Student: One arginine on the target, the biofilm development protein YmgB/AriR, lies against a tyrosine, a leucine and a glutamate of this nanobody. I want to understand the site around it.

The target sequence is: MSQINSVELGGSRFNSTVYISESDVIQDIKIELASSGRLVNNKAIMIKLLERLETEKDVVQSDIFRNALEHVVYRTPDDLI

The starting nanobody is: QVQLAETGGGLVQPGGARTLSCAASESVLSMYIVGWYRQAPGKPRELVAEIFSSGKLKYGDSLKGRFTISRDNAANTVNLQMNNLAPEDTALYYCNALQVRGDQIRMYWGQGTQVTVSS

Backbone model:
């Protein structure tokens, strides 16, 4: 999570990653997982996307996370989930 | 295997209201997300509203506060109250659920219910 900057109203801590594509957010999640020593697989990516989707306040960013999540879910066979 | 069934669609006049209901074959509280989507002919599917297991709500950008999603635990449904309907709201409305069960993540879609707003 060191790659995610906090956003706080009225503070000097307005730093956040803004994504324009689903592949960019998925790539950042892969880097995050690898950097923390965790397995980089579709399940882990989906869990991270769910976490980001639930907490994201921006509608456009939420759409990007939702679309990315759907893409990963559809590409993951049922017995591999 | 979760089955989703939408009800409440039909013909409605502009300015009218309608409630859609999504019934699930398992507890809606066991779903990480339950949401309503819509698709008009020739347009991409878009989010209308979704509710997380935590109770958090999210709405699509184009709804201008006219729609409200809620969970009815006694009826085991997720409902979409639609107010001040306009012709641009004409679409096939789908229920969607995402279930997280251990290491398994599954997404389910209903067959959809048509809402038609016309004079």
């Amino acid at each position: 999570m060191s790659q995610i900057n906090s956003v706080e109203l009225g503070g000097s801590r307005f730093n956040s990653t803004v994504y324009i594509s689903e592949s960019d957010v998925i790539q950042d999640i892969k880097i995050e997982l690898a950097s923390s020593g965790r397995l980089v697989n579709n399940k882990a990516i989906m869990i991270k996307l769910l976490e980001r989707l639930e907490t994201e306040k921006d509608v456009v960013q939420s759409d990007i996370f939702r679309n990315a999540l759907e893409h990963v879910v559809y590409r993951t066979p049922d017995d591999l989930i | 295997q979760v089955q989703l069934a939408e009800t409440g669609g039909g013909l409605v006049q502009p300015g009218g209201a309608r409630t859609l209901s999504c019934a699930a074959s398992e507890s809606v509280l066991s779903m990480y997300i339950v949401g309503w989507y819509r698709q008009a002919p020739g347009k991409p599917r878009e989010l209308v509203a979704e509710i997380f297991s935590s109770g958090k709500l999210k709405y699509g950008d184009s709804l201008k506060g006219r729609f409200t999603i809620s969970r009815d635990n006694a009826a085991n449904t997720v409902n979409l109250q639609m107010n001040n309907l306009a012709p641009e709201d004409t679409a096939l409305y789908y229920c969607n659920a995402l279930q997280v069960r251990g290491d398994q993540i599954r997404m389910y879609w209903g067959q959809g219910t048509q809402v038609t707003v016309s004079s």

Tutor: That is target R66, on a mostly helical surface mixing charged and hydrophobic side chains. Numbering is sequential along each chain, with no antibody scheme. All structures and outcomes here are computed, and none has been tested experimentally.

Student: The first trial is E50W/I105W. Binder E50, in CDR2, forms a salt bridge with R66, and I105, in CDR3, rests on target M46 and I47. What happens?

Tutor: The pair is predicted to be very harmful. No reliable binding pose emerges. Losing the charge pair or crowding in two bulky rings could explain it.

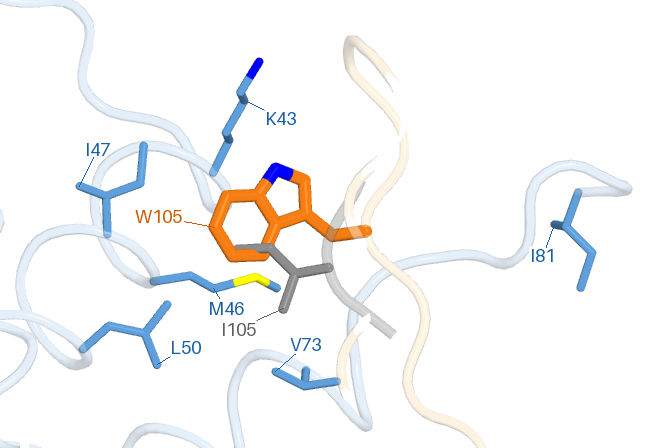
I105W near target M46 and I47, with the old side chain gray, the new one orange and target residues blue. Throughout, dashed lines are the polar contacts of just the one model drawn; the description keeps to bonds found in a majority of the models.

Student: What about K56V/I105V, again shrinking or swapping I105? K56, in CDR2, lies against target E54.

Tutor: It scores above the start and becomes the running best. V56 still meets E54, V105 keeps only M46, and binder K58 loses a hydrogen bond to target S62. These contacts don't explain the gain, and neither change can be credited alone.

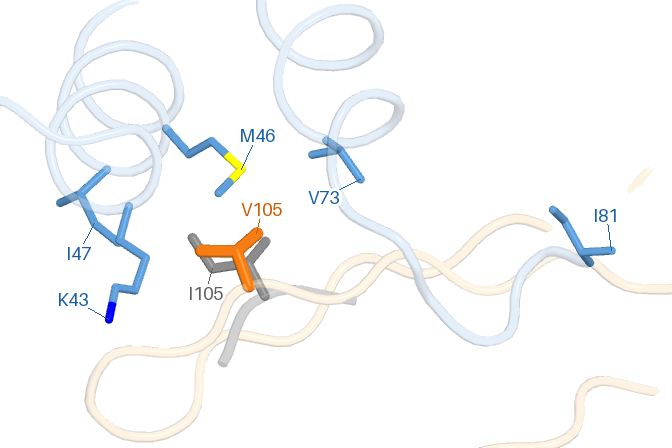
I105V near target K43, M46 and I47.

Student: Binder F52, in CDR2, covers target L53 and E54. How does F52L fare?

Tutor: Far below the running best, with no dependable pose. Leucine is hydrophobic too, but probably cannot replace the ring's broad, flat face.

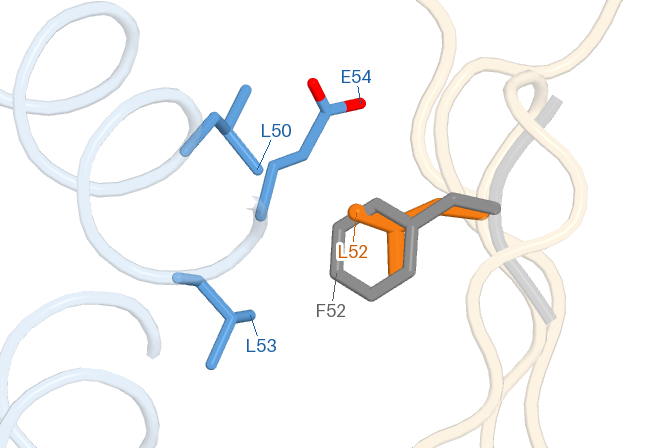
F52L beside target L50, L53 and E54.

Student: Y32, in CDR1, touches target L50 and hydrogen-bonds to E54. And Y32F?

Tutor: That change is predicted to be harmful. F32 keeps L50 but has no hydroxyl for E54, the likely cost. V56 also loses E54, while V105 regains I47.

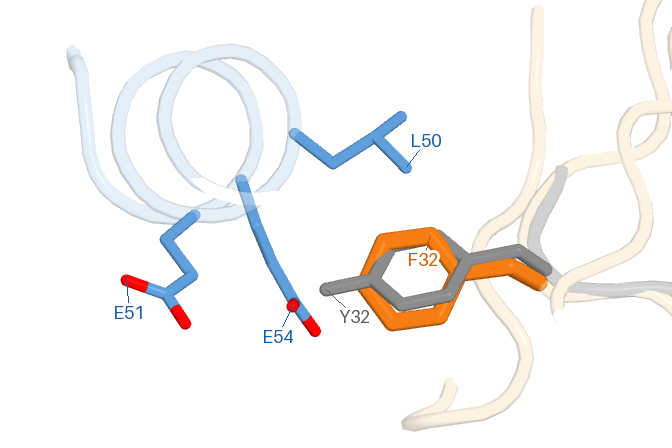
Y32F beside target L50, E51 and E54.

Student: K58, in CDR2, leans on target L53 and E54 and hydrogen-bonds to the backbone of L53 and E56. What does K58R do?

Tutor: It scores far below the running best, and the model finds no convincing pose. Charge is preserved, so perhaps lysine's compact tip fits among the backbone oxygens where arginine's wider group cannot.

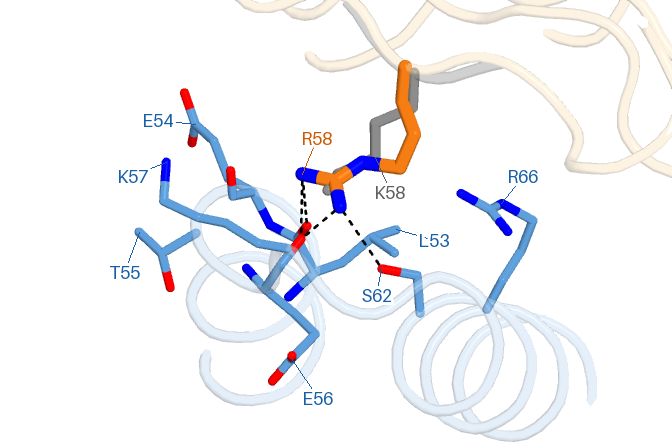
K58R near target L53, E54, E56 and S62.

Student: V56 sits against target E54. Suppose we take V56G?

Tutor: The prediction is that it's harmful. Glycine makes no lasting contact, although K58 recovers its bond to S62. Some side chain here probably helps cover E54 or steady the loop.

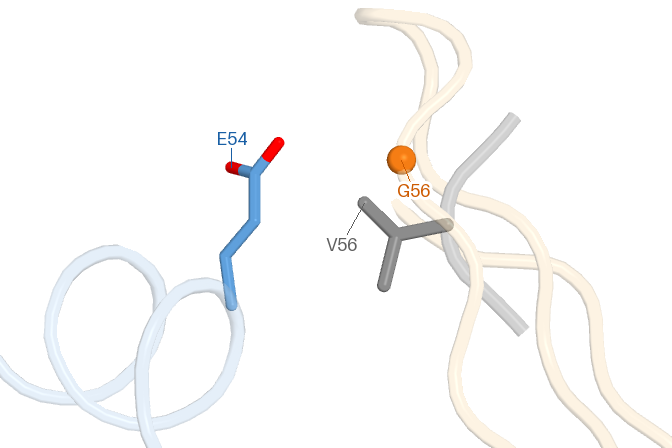
V56G beside target E54.

Student: How about F52V, at the ring lying over target L53 and E54?

Tutor: This is predicted to be very harmful, again leaving no reliable pose. As with leucine, the smaller side chain probably leaves that patch uncovered.

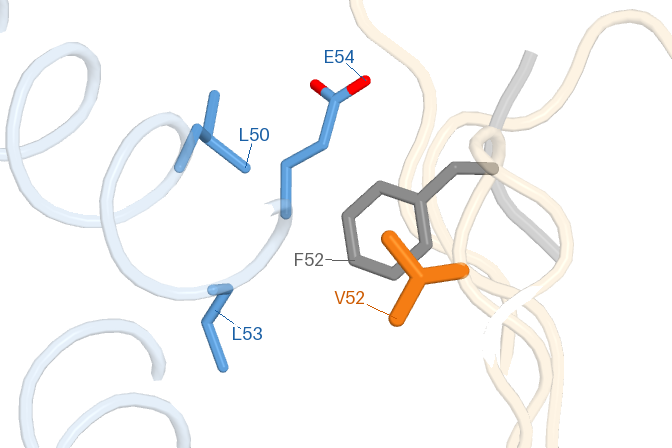
F52V beside target L50, L53 and E54.

Student: E50Q/F52I/S54N alters that ring, the salt bridge to R66, and binder S54, which hydrogen-bonds to target E54. The result?

Tutor: It falls far below the running best, with no credible pose. Given the other changes at 52, losing the ring may suffice, so we can't judge the other two separately.

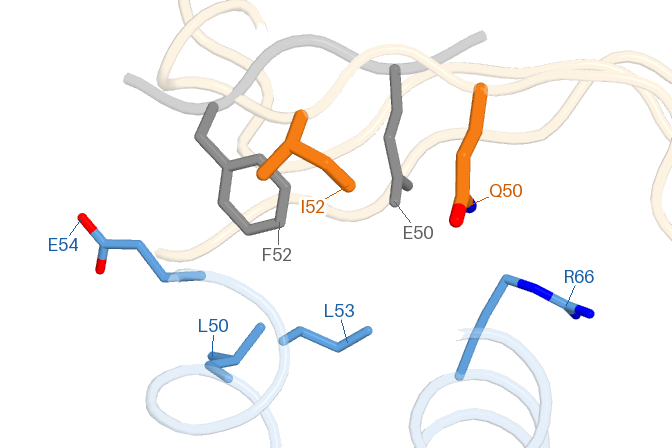
F52I and E50Q near target L53, E54 and R66.

Student: Q104, in CDR3, touched target I81 at the start but now has no stable contact. What of Q104I?

Tutor: It is predicted to be helpful and is carried forward. I104 lies against target D79. That is no natural chemical match, so the benefit may come from branching that restricts the loop.

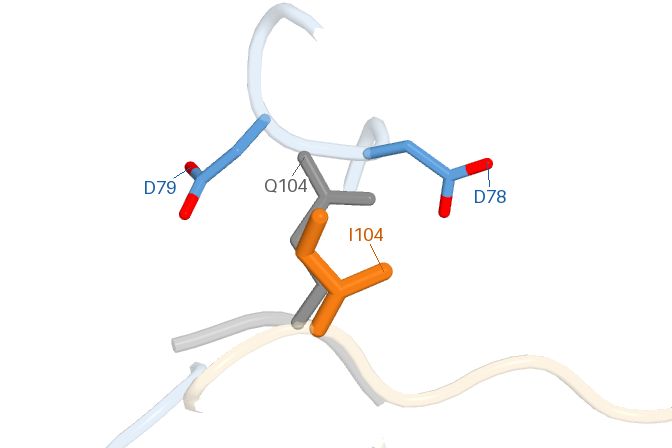
Q104I near target D78 and D79.

Student: Nearby G102 has no lasting contact either. And G102N?

Tutor: It scores above the running best and replaces it. N102 makes no stable contact either, so contacts offer no explanation. Reduced loop flexibility is one possibility.

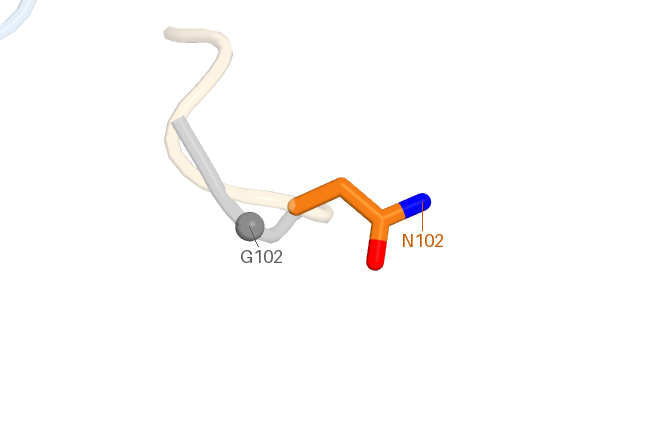
G102N, with no target residue close enough to draw.

Student: In CDR3, V100 rests on target I47, while R106 has no regular partner. How does V100L/R106V do?

Tutor: Together they are predicted to be harmful. L100 meets L50 instead of I47, V106 has no partner, and binder M107 picks up target V73. The longer leucine may shift the loop, but neither change is isolated.

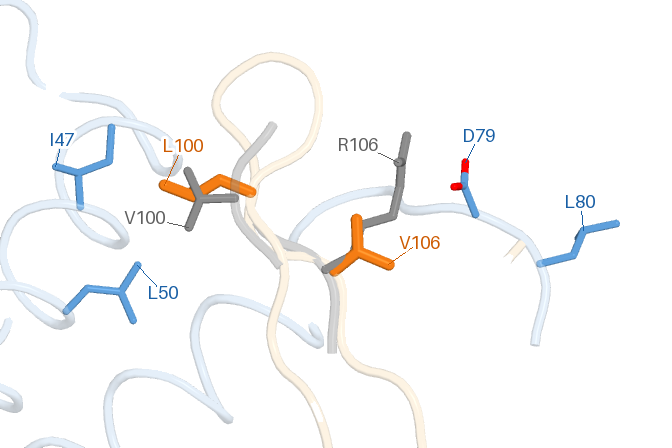
V100L and R106V near target I47, L50, D79 and L80.

Student: Next is I33L/R101K/I104P. I33, in CDR1, grazes target L50 and L53. Neither R101 nor, in the running best, I104 holds a contact. What follows?

Tutor: The trio is predicted to be helpful, and all three stay. L33 settles onto L50, K101 brushes target K43, and P104 has no stable contact. Binder D103 and V105 gain K43 and M107 gains V73, while L98 leaves L50 and L69. Leucine's shape or proline's stiffness might be responsible.

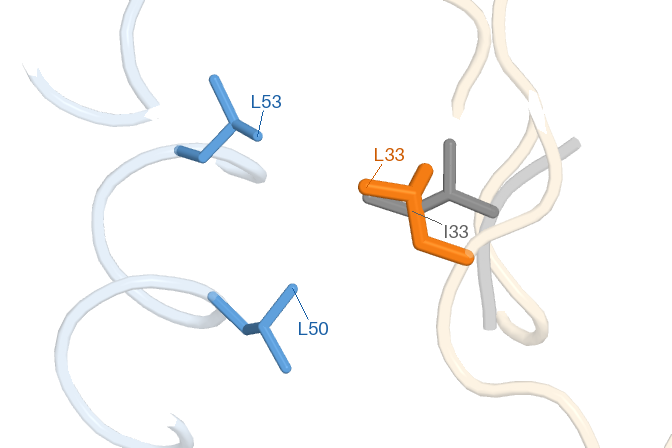
I33L beside target L50 and L53.

Student: And P104Q, replacing that proline with no target partner?

Tutor: It scores below the running best. Q104 reaches K43 and V105 gains L50, but D103 and V105 both lose K43. Glutamine has now trailed isoleucine and proline, suggesting this position benefits from restraint.

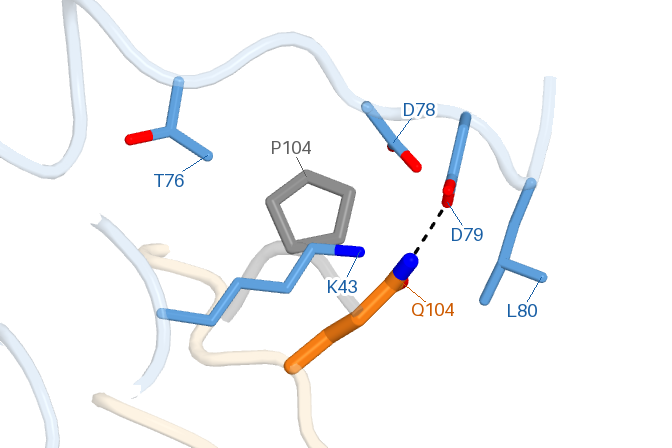
P104Q near target K43, D78 and D79.

Student: What about Y32L/K101R/R106S? Y32 holds target L50 and E54, K101 skims K43, and R106 has no partner.

Tutor: Harmful, by prediction. L32 keeps L50 without the bond to E54, R101 still skims K43, and S106 has no partner. Binder L98 gains M46 and L50, V100 gains K43, and D103 loses it. The missing hydroxyl echoes Y32F, though the other changes may contribute.

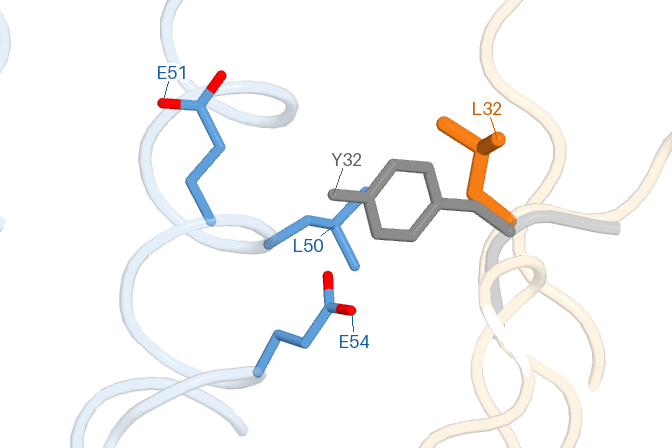
Y32L beside target L50, E51 and E54.

Student: V34, in CDR1, and L57, in CDR2, have no persistent target contact. What does V34I/L57K do?

Tutor: It is predicted to be harmless, with no clear gain, so the running best stands. Neither new side chain engages the target, which is probably why.

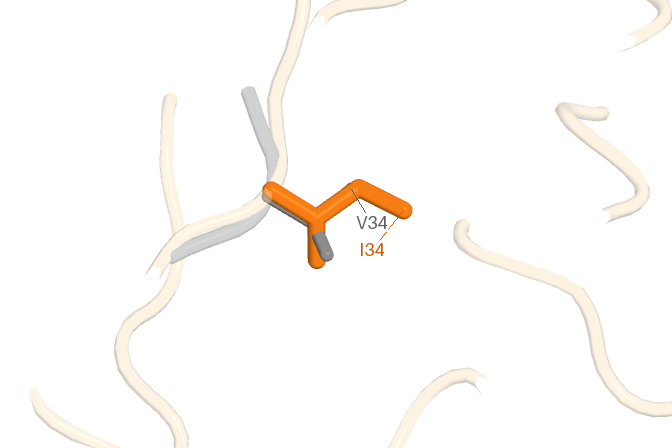
V34I, with no target residue within drawing range.

Student: And V34I alone, at that same noncontacting position?

Tutor: It scores about level and isn't kept. I34 again makes no stable contact. This suggests L57K had little effect too.

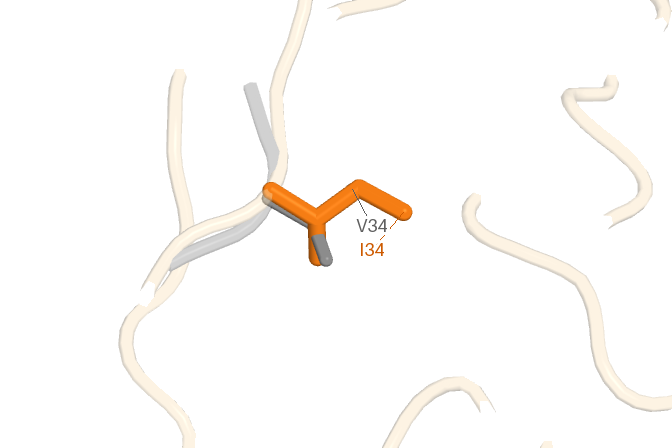
V34I on its own, with no target residue near enough to draw.

Student: In CDR3, V105 touches target K43 and M46, and M107 lies on E70 and V73. How about V105M/M107R?

Tutor: The pair scores far below the running best. M105 keeps only M46, and R107 merely grazes L69, E70 and V73. Binder L98 regains L50, but L33 loses it, framework Y37 leaves R66, and framework R45 loses its salt bridge to E70. Perhaps R107 competes with R45, or the longer side chains displace the binder.

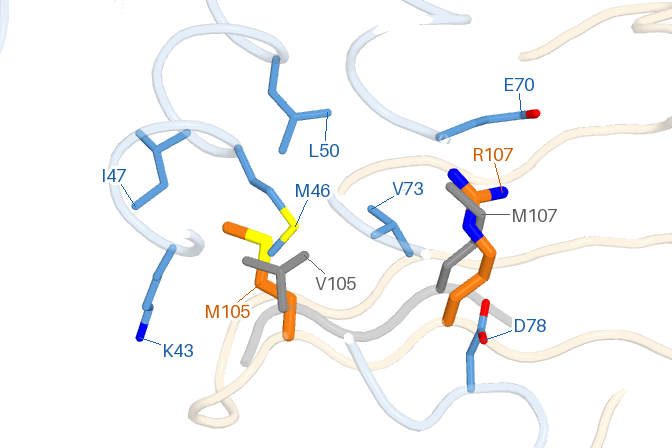
M107R and V105M near target K43, M46, E70 and V73.

Student: Which design is best overall?

Tutor: The one carrying I33L/K56V/R101K/G102N/Q104P/I105V. It scores far above the start, with a confidently predicted interface.

Its sequence is: QVQLAETGGGLVQPGGARTLSCAASESVLSMYLVGWYRQAPGKPRELVAEIFSSGVLKYGDSLKGRFTISRDNAANTVNLQMNNLAPEDTALYYCNALQVKNDPVRMYWGQGTQVTVSS

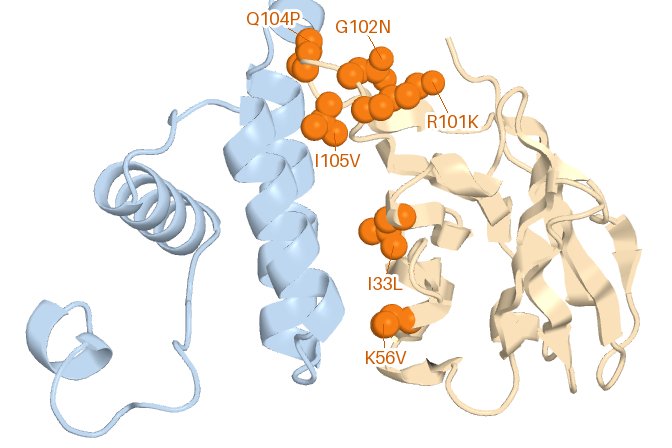
The final complex, with the target pale blue, the binder pale orange and side chains differing from the start as orange spheres.

Student: So what does this target want from a binder?

Tutor: The predictions most clearly favor binder F52's aromatic ring over target L53 and E54, K58's lysine at the backbone of L53 and E56, and Y32's hydroxyl toward E54. They prefer valine to glycine at 56, asparagine to glycine at 102, and isoleucine or proline to glutamine at 104.

The best model also pairs binder E50 with target R66 and R45 with E70, bonds S54 to E54, and lays Y37 and L47 against R66. Moderate hydrophobic side chains complete it: L33 on L50, V105 on K43 and M46, and M107 on E70 and V73. None of these was changed alone, so their individual worth is less certain.

The predictions argue against smaller aliphatic residues at 52, arginine at 58 and losing the hydroxyl at 32. More tentatively, avoid removing the charge at 50, enlarging 105 or putting arginine at 107.